# Mutating a minibinder against acyl carrier protein

The target is acyl carrier protein from *Paenibacillus*.

Target sequence: MLNETNAFERLKKVLAESLDIEPNDIQLNQKLFVDYTVESTETLEITFRLEQEFDLTMEDDEFWNIANLIANNGMYNGKFTEEAVQLIQSNFDISEDVIQSLDSPFSIYHHITINDLLKYTLKKTNNS

Starting binder sequence: HRTRAERRAKARMVFDRYVDKFDEVLARGTGAEEIAALRRIMSMLEILAGELAELGDDEAVRIYLRTRRRYLAAVREHEAQ

In silico complex, binder last:
């Protein structure tokens, strides 16, 4: 609990500075790409500030580019494969029912939450 | 929400910070770990340089091309070891 609370306060600073928003408006259940305007520049700024704040290295295929990894091989007959579902769920808190309702792998971004980013950050910090 | 000028300024700030990080890594040497880090930084700079070119920042494009030449030279130095 103490590490998670401290990490969330530090993550709020990263996001507030990257997105020009008030840190007190940031909530864990918010959807990063839906509730905020996040494009390539914002993801790269978030990446830079996150790496600096937590002294970690954030590889693209660990978070931002999951949808790209599954785009070519992740769907069969309009459904995500078991492997794609497992990859998505290992990184994001999205139910299989929601995953299988998606029109494309790129719709995954609409479900990525700030809590997902916090969990990623904690995982990377604890593994270092 | 953001104007074109504001988008250019933000992208340029991020670009410049990654160029600074490139310089810091290169100053440590051209070992395998450094080359891997430089390659990663170059992929980010390529994305930002493309955006900055679209926004009319010709200086950023010139800096990117110079940095890319420095990266290739670092790779050659590594391979000669």
């Amino acid at each position: 609990m103490l590490n998670e609370t401290n990490a969330f306060e530090r993550l709020k600073k990263v996001l507030a500075e990257s997105l020009d928003i008030e840190p007190n408006d940031i909530q864990l259940n918010q959807k990063l790409f839906v509730d905020y305007t996040v494009e390539s520049t914002e993801t790269l700024e978030i990446t830079f500030r996150l790496e600096q704040e937590f002294d970690l290295t954030m590889e693209d295929d660990e978070f931002w580019n999951i949808a790209n990894l599954i785009a070519n091989n992740g769907m069969y007959n309009g459904k995500f494969t078991e492997e794609a579902v497992q990859l998505i769920q290992s990184n994001f808190d999205i139910s299989e029912d929601v995953i299988q309702s998606l029109d494309s792998p790129f719709s995954i971004y609409h479900h990525i939450t700030i809590n997902d980013l916090l969990k990623y950050t904690l995982k990377k910090t604890n593994n270092s | 929400h953001r104007t074109r000028a504001e988008r250019r300024a933000k992208a340029r700030m991020v670009f410049d910070r990654y160029v600074d990080k490139f310089d810091e890594v290169l100053a440590r040497g051209t070992g395998a770990e450094e080359i891997a880090a430089l390659r990663r930084i170059m992929s980010m700079l390529e994305i930002l340089a493309g955006e900055l070119a679209e926004l009319g920042d010709d200086e950023a494009v010139r800096i990117y091309l110079r940095t890319r030449r420095r990266y290739l030279a670092a790779v050659r130095e590594h391979e000669a070891q």

Every structure and binding outcome described here is predicted by computation, and none has been measured.

## Step 1: p.Arg17Glu

Binder Arg17, in helix 1, rests against target Phe48, with its positive charge close to that of target Arg49. Reversing the charge is predicted to be tolerated, with no clear gain. Glutamate keeps the ring contact and forms a salt bridge with Arg49, but the cost of stripping water from a carboxylate may offset that attraction. The starting design remains the parent, the best design so far.

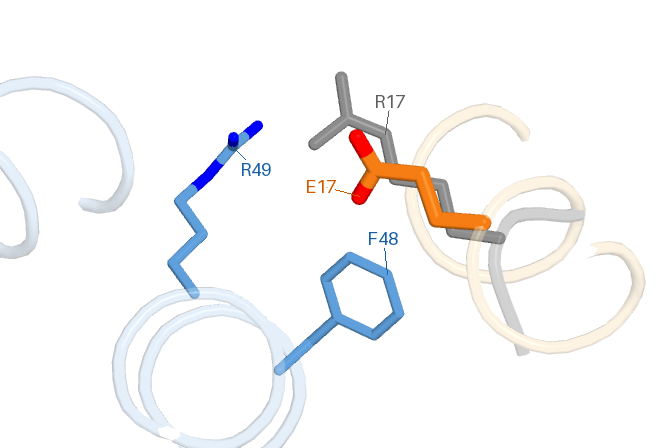
Binder p.Arg17Glu, with the old side chain in gray, the new one in orange, and target Phe48 and Arg49 in blue. These views use one predicted model apiece and draw its polar contacts as dashes; the discussion ignores those that don't recur across predictions.

## Step 2: p.Arg17Gln

The same binder arginine, beside target Phe48 and Arg49, now becomes neutral glutamine. The modelled interface improves, and this variant becomes the parent. Gln17 still lies against Phe48, and probably helps by removing the repulsion without placing another charge beside the ring.

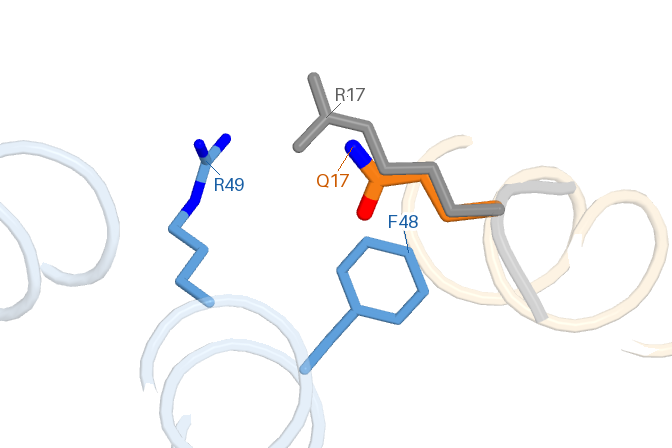
Binder p.Arg17Gln beside target Phe48 and Arg49.

## Step 3: p.Val14Tyr

Binder Val14, in helix 1, sits against target Leu44 and Glu45. Tyrosine here is predicted to be severely damaging and is not kept. The variant has no reliably predicted binding pose, so its contacts cannot be read. A large aromatic ring plausibly overfills the space that valine occupies.

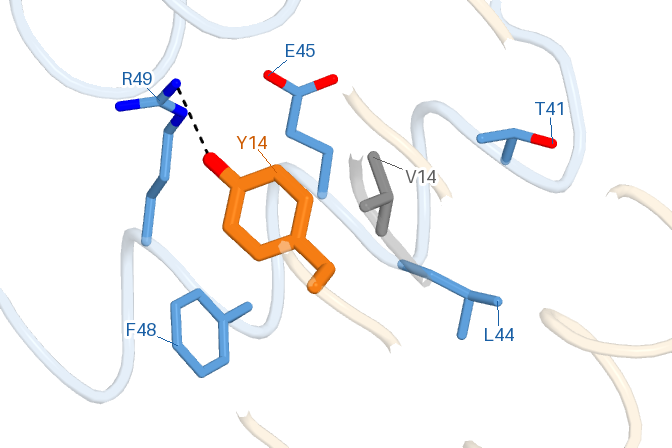
Binder p.Val14Tyr among target Thr41, Leu44, Glu45, Phe48 and Arg49.

## Step 4: p.Ile47Val

In helix 2, binder Ile47 touches target Leu44. Shortening it by one carbon leaves predicted affinity about the same, and the parent keeps isoleucine. Valine still reaches Leu44, which suggests that the extra carbon contributes little.

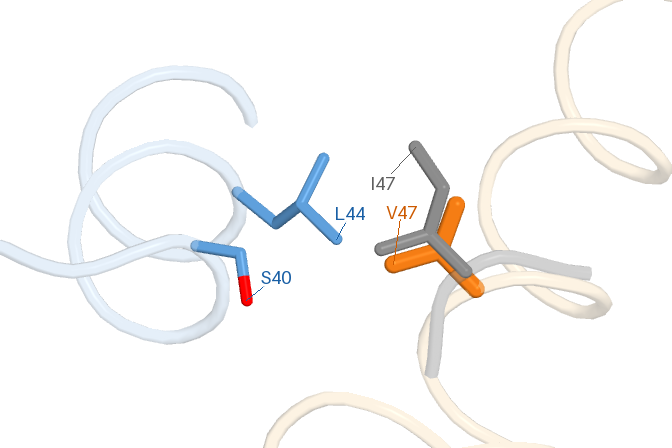
Binder p.Ile47Val near target Ser40 and Leu44.

## Step 5: p.Glu51His

Histidine replaces binder Glu51, a helix 2 residue that hydrogen-bonds to target Thr41. The modelled interaction gets much weaker, so glutamate stays. His51 bonds to target Ser40 instead, and binder Tyr18 loses a hydrogen bond to the backbone of target Phe48. Accommodating the ring may shift the binder enough to disturb contacts on another helix.

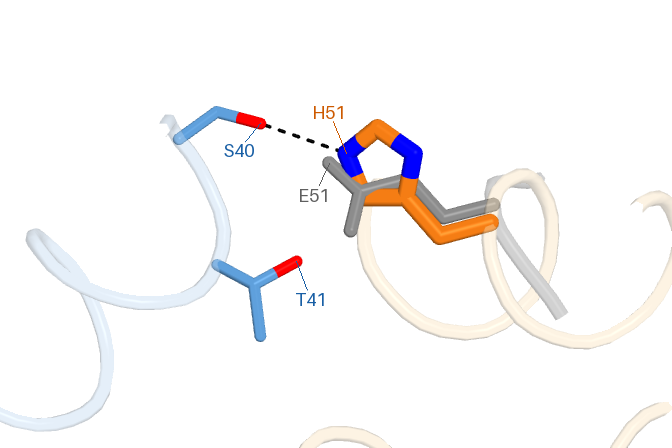
Binder p.Glu51His with target Ser40 and Thr41.

## Step 6: p.Gly50Ala

Binder Gly50, in helix 2, makes no persistent contact with the target. With alanine in its place, the modelled interface is essentially unchanged, and the mutation is not carried forward. Alanine finds no lasting partner either. It generally favors helices more than glycine does, but no benefit shows here.

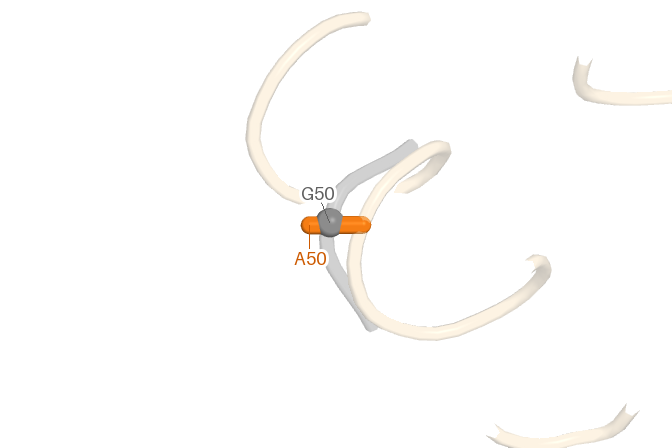
Binder p.Gly50Ala, with no target residue near enough to draw.

## Step 7: p.Lys21Arg and p.Leu48Ser

In the parent, binder Lys21 in helix 1 only grazes target Phe48, while binder Leu48 in helix 2 leans on target Leu44. Mutating them together gives a predicted gain, and both changes enter the parent.

Arg21 lies against Phe48, hydrogen-bonds to its backbone and forms a salt bridge with target Glu51. Binder Ser48 scarcely reaches Leu44, and the binder's own Glu51 gains a hydrogen bond to the backbone of target Thr41. Arginine's broad, flat guanidinium group suits this mix of packing and polar bonding, but neither mutation is tested alone, so neither can take the credit.

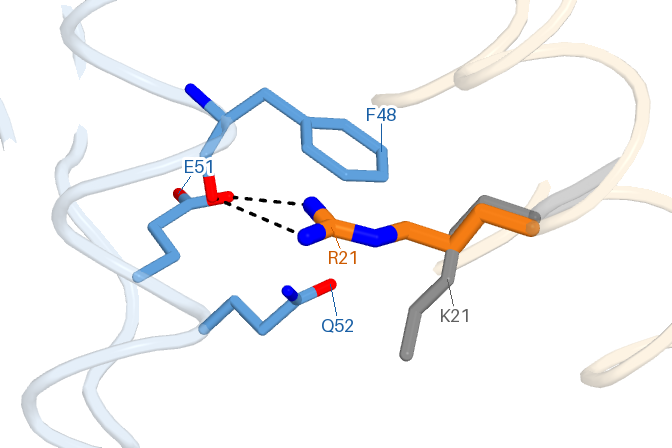
Binder p.Lys21Arg beside target Phe48, Glu51 and Gln52.

## Step 8: p.Arg21Met

Binder Arg21, which now engages target Phe48 and Glu51, becomes methionine, a long but uncharged residue. Predicted affinity decreases sharply, and arginine is retained. No dependable pose emerges. Methionine can supply neither the salt bridge nor the hydrogen bond to the backbone, so length alone appears insufficient.

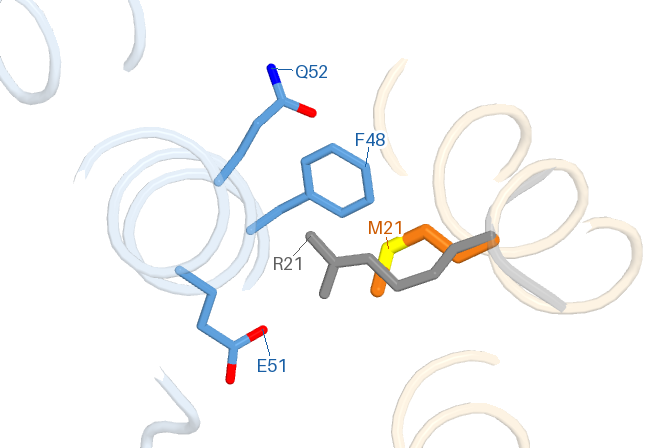
Binder p.Arg21Met, overlaid on the parent's pose, with target Phe48, Glu51 and Gln52.

## Step 9: p.Arg2Val

From a loop near the binder's N terminus, Arg2 forms salt bridges with target Asp20 and Glu42. Substituting valine brings a large predicted loss, leaving the parent as it is. The binder can no longer be placed with confidence, probably because a short hydrocarbon cannot pair with these acidic residues.

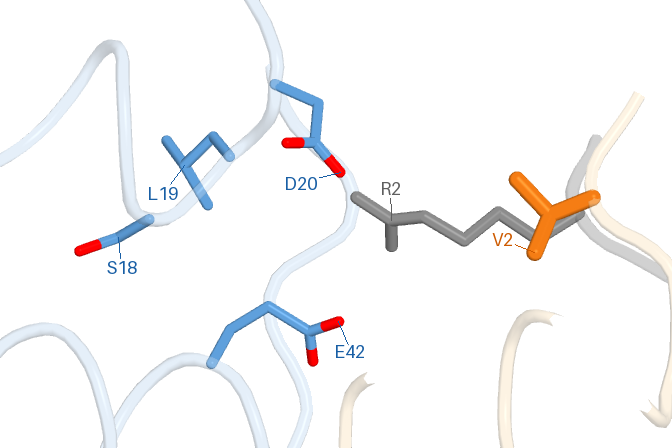
Binder p.Arg2Val, overlaid on the parent's pose, with target Ser18, Leu19, Asp20 and Glu42.

## Step 10: p.Ala11Ile

Binder Ala11, in helix 1, just brushes target Thr41. When it grows to isoleucine, the modelled interface deteriorates badly, so alanine stays. The pose is uncertain, though crowding by the branched side chain is a reasonable guess. A light contact need not mean that there is room to fill.

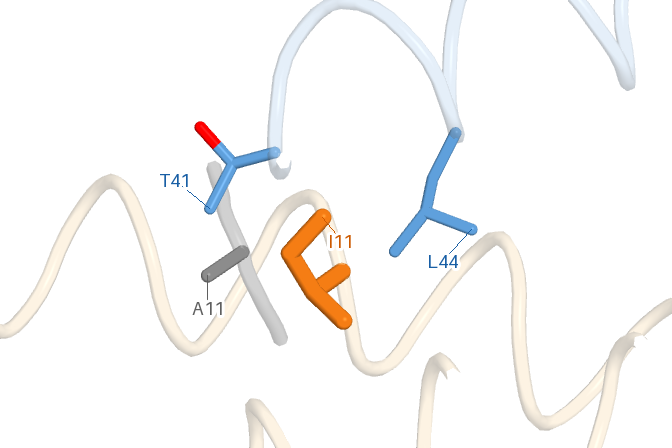
Binder p.Ala11Ile near target Thr41 and Leu44.

## Step 11: p.Met13Ser

Binder Met13, also in helix 1, makes glancing contact with target Glu45 and Arg49. Serine is predicted to be highly damaging and is discarded. It has no consistent target contact, and binder Lys10 loses its hydrogen bond to the backbone of target Glu17. Methionine's own contacts hardly explain so large an effect, but it may support the helix that positions Lys10.

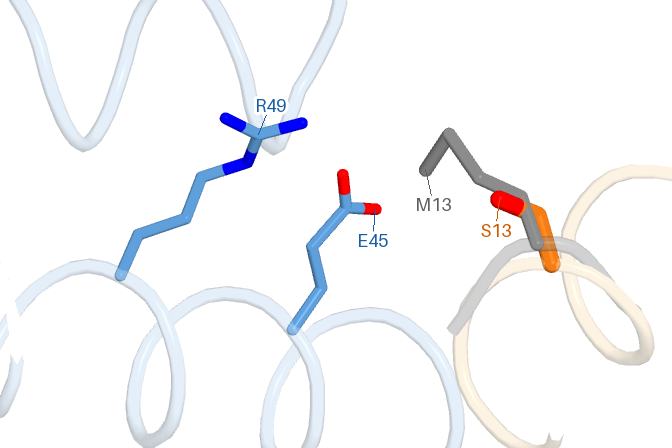
Binder p.Met13Ser with target Glu45 and Arg49.

## Step 12: p.Val14Ile

Binder Val14, against target Leu44 and Glu45, gains a single carbon. The result is a large predicted loss, and valine remains. Isoleucine touches the same residues, so the contacts do not explain the difference. Taken with the tyrosine result, it suggests a tight limit on size.

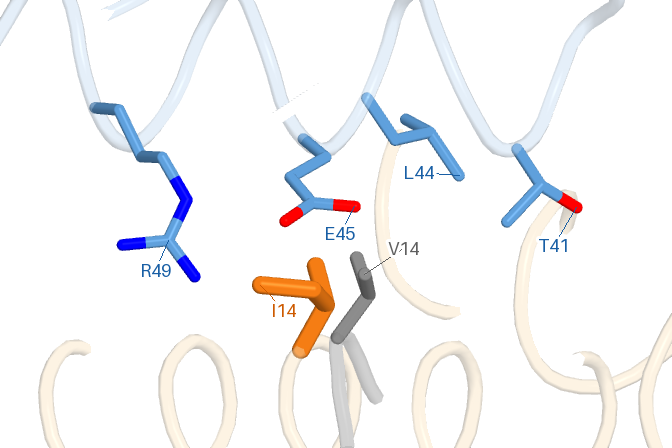
Binder p.Val14Ile among target Thr41, Leu44, Glu45 and Arg49.

## Step 13: p.Arg2His

Histidine now stands in for binder Arg2, the partner of target Asp20 and Glu42. The modelled interaction becomes far weaker, and the parent is unchanged. Again no pose can be trusted. Histidine is shorter than arginine and mostly uncharged at neutral pH, so both substitutions here point to a need for a long, positive side chain.

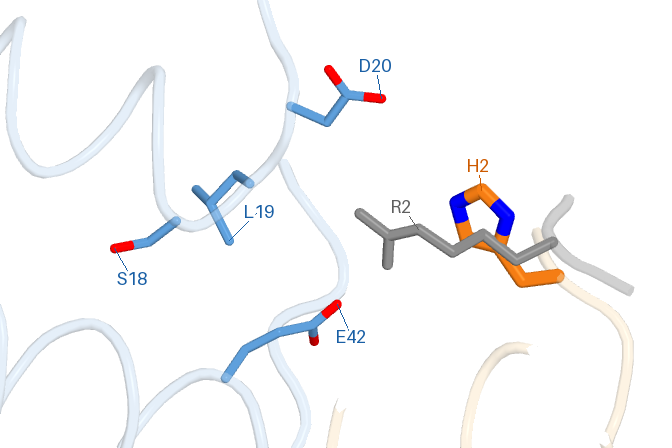
Binder p.Arg2His near target Ser18, Leu19, Asp20 and Glu42.

## Step 14: p.Lys10Asn

Binder Lys10, in helix 1, forms salt bridges with target Asp20 and Glu45 and hydrogen-bonds to the backbone of target Glu17. With asparagine, predicted affinity decreases steeply, so lysine is kept. The prediction yields no convincing arrangement of the complex. Asparagine likely lacks both the reach and the charge for this acidic patch.

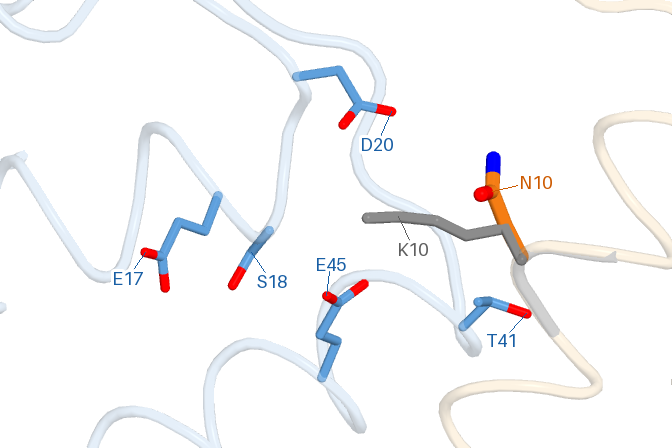
Binder p.Lys10Asn, overlaid on the parent's pose, with target Glu17, Ser18, Asp20, Thr41 and Glu45.

## Step 15: p.Gln17Leu

Binder Gln17, lying against target Phe48, becomes nonpolar leucine. The modelled interface improves greatly, and this variant becomes the parent. Leu17 keeps the Phe48 contact, while binder Arg40 regains a salt bridge with target Glu59 that the starting design also has. Leucine probably offers the aromatic ring a more compatible surface than glutamine, arginine or glutamate, with no polar group to dehydrate.

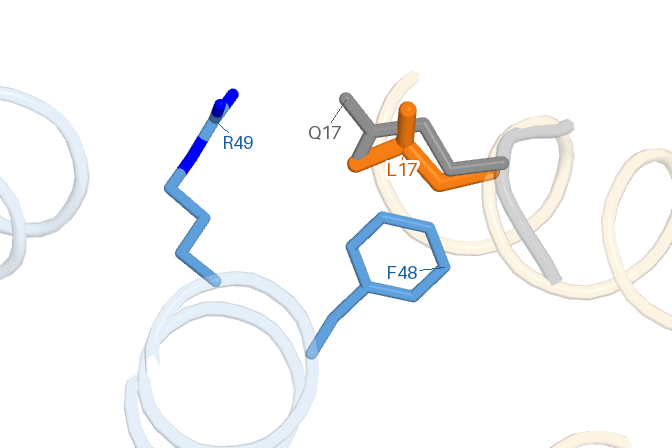
Binder p.Gln17Leu beside target Phe48 and Arg49.

## Step 16: p.Leu17Glu and p.Tyr18Phe

Binder Leu17 touches target Phe48, and its helix 1 neighbor Tyr18 nestles against target Leu44 and Phe48, hydrogen-bonding to their backbones. Changing both is predicted to be very damaging, and neither mutation is kept. No reliable pose is found. Glutamate puts a charge back beside the ring and phenylalanine lacks tyrosine's hydroxyl, so either or both could be responsible.

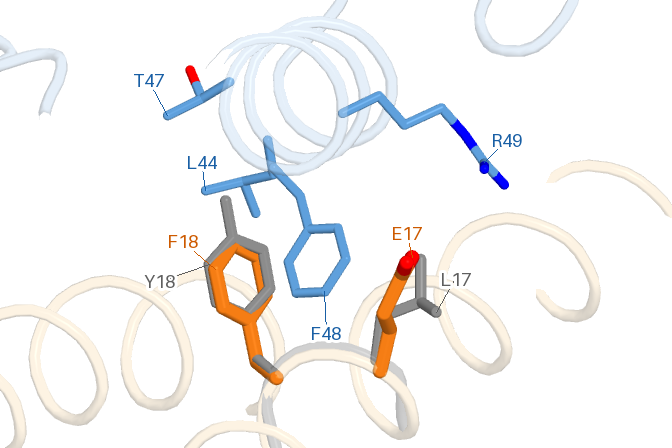
Binder p.Leu17Glu and p.Tyr18Phe, overlaid on the parent's pose, with target Leu44, Thr47, Phe48 and Arg49.

## Step 17: p.Ala11Val and p.Val14Ala

This pair moves bulk along helix 1, enlarging binder Ala11, which skims target Thr41, and shrinking binder Val14, which meets target Leu44 and Glu45. A heavy predicted loss follows, and the parent stands. The binder's placement is unresolved. Crowding at position 11 and lost packing at position 14 are both plausible, but this step cannot separate them.

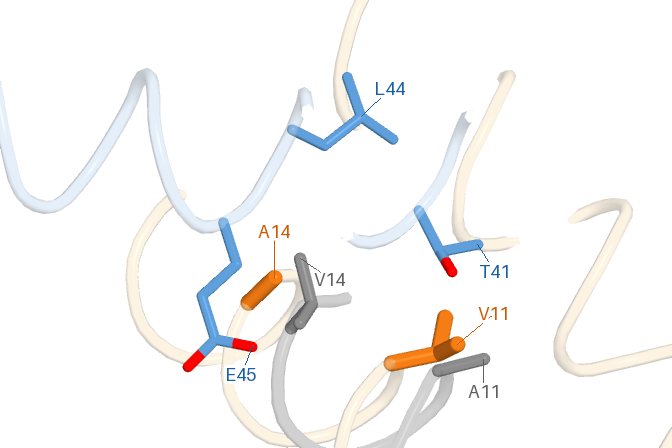
Binder p.Ala11Val and p.Val14Ala with target Thr41, Leu44 and Glu45.

## Step 18: p.Arg40Tyr and p.Glu51Tyr

In helix 2, binder Arg40 forms salt bridges with target Glu51 and Glu59, touches target Thr57 and hydrogen-bonds to the backbone of target Met58. Binder Glu51 hydrogen-bonds to target Ser40 and Thr41. With tyrosine at both positions, the modelled interaction gets much weaker, and the pair is dropped.

Binder Tyr40 contacts target Glu51 and Glu59, hydrogen-bonding to the former. Binder Tyr51 lies against target Ser40, Thr41 and Leu44 and keeps the bond to Ser40. The new packing apparently cannot make up for the lost salt bridges and hydrogen bonds, though each mutation's share is unknown.

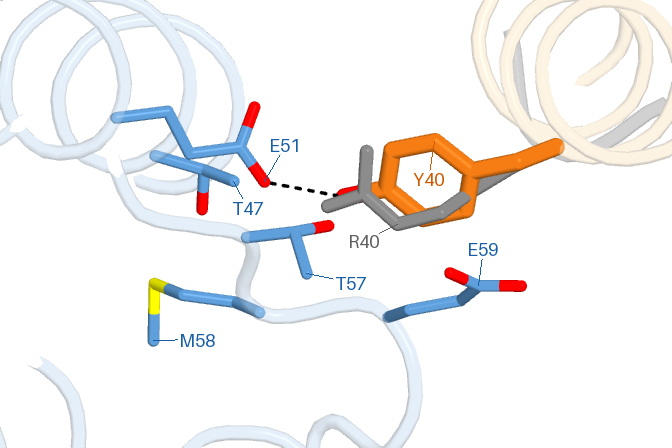
Binder p.Arg40Tyr among target Thr47, Glu51, Thr57, Met58 and Glu59.

## The resulting design and what the target favors

The best design overall carries p.Arg17Leu, p.Lys21Arg and p.Leu48Ser. Its interface is confidently modelled and represents a large predicted gain over the start.

Final binder sequence: HRTRAERRAKARMVFDLYVDRFDEVLARGTGAEEIAALRRIMSMLEISAGELAELGDDEAVRIYLRTRRRYLAAVREHEAQ

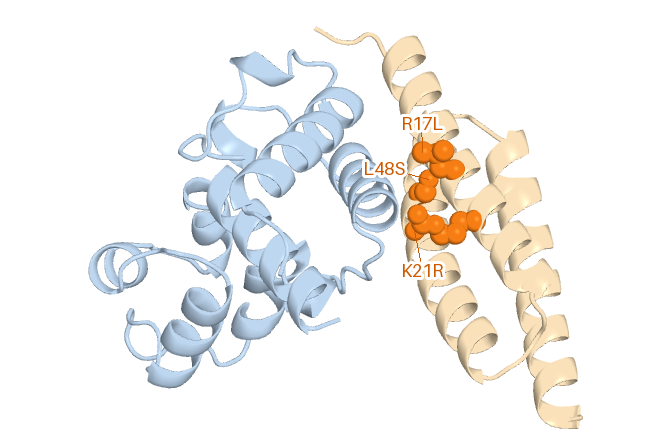
The whole final complex, with the target in pale blue, the binder in pale orange and the side chains that differ from the start as orange spheres.

The predictions favor a closely fitted, largely nonpolar center over target Leu44 and Phe48. On the binder, this means valine at 14 and leucine at 17, alongside Tyr18, Met44 and either isoleucine or valine at 47. Tyr18 also bonds to the target's backbone, although it is never mutated alone, and Met44 is untested.

Around that center, the predictions favor long, positive binder side chains facing acidic target residues. In the final model, Arg2 pairs with target Glu42, Lys10 with target Glu45, Arg21 with target Glu51, and Arg40 with target Glu51 and Glu59. The binder's Glu51 adds hydrogen bonds to target Ser40 and Thr41.

The binder changes to avoid, on these predictions, are extra bulk at 11 or 14, a charge at 17, loss of the positive side chain at 2, 10 or 21, serine in place of Met13, histidine at 51, and paired tyrosines at 40 and 51.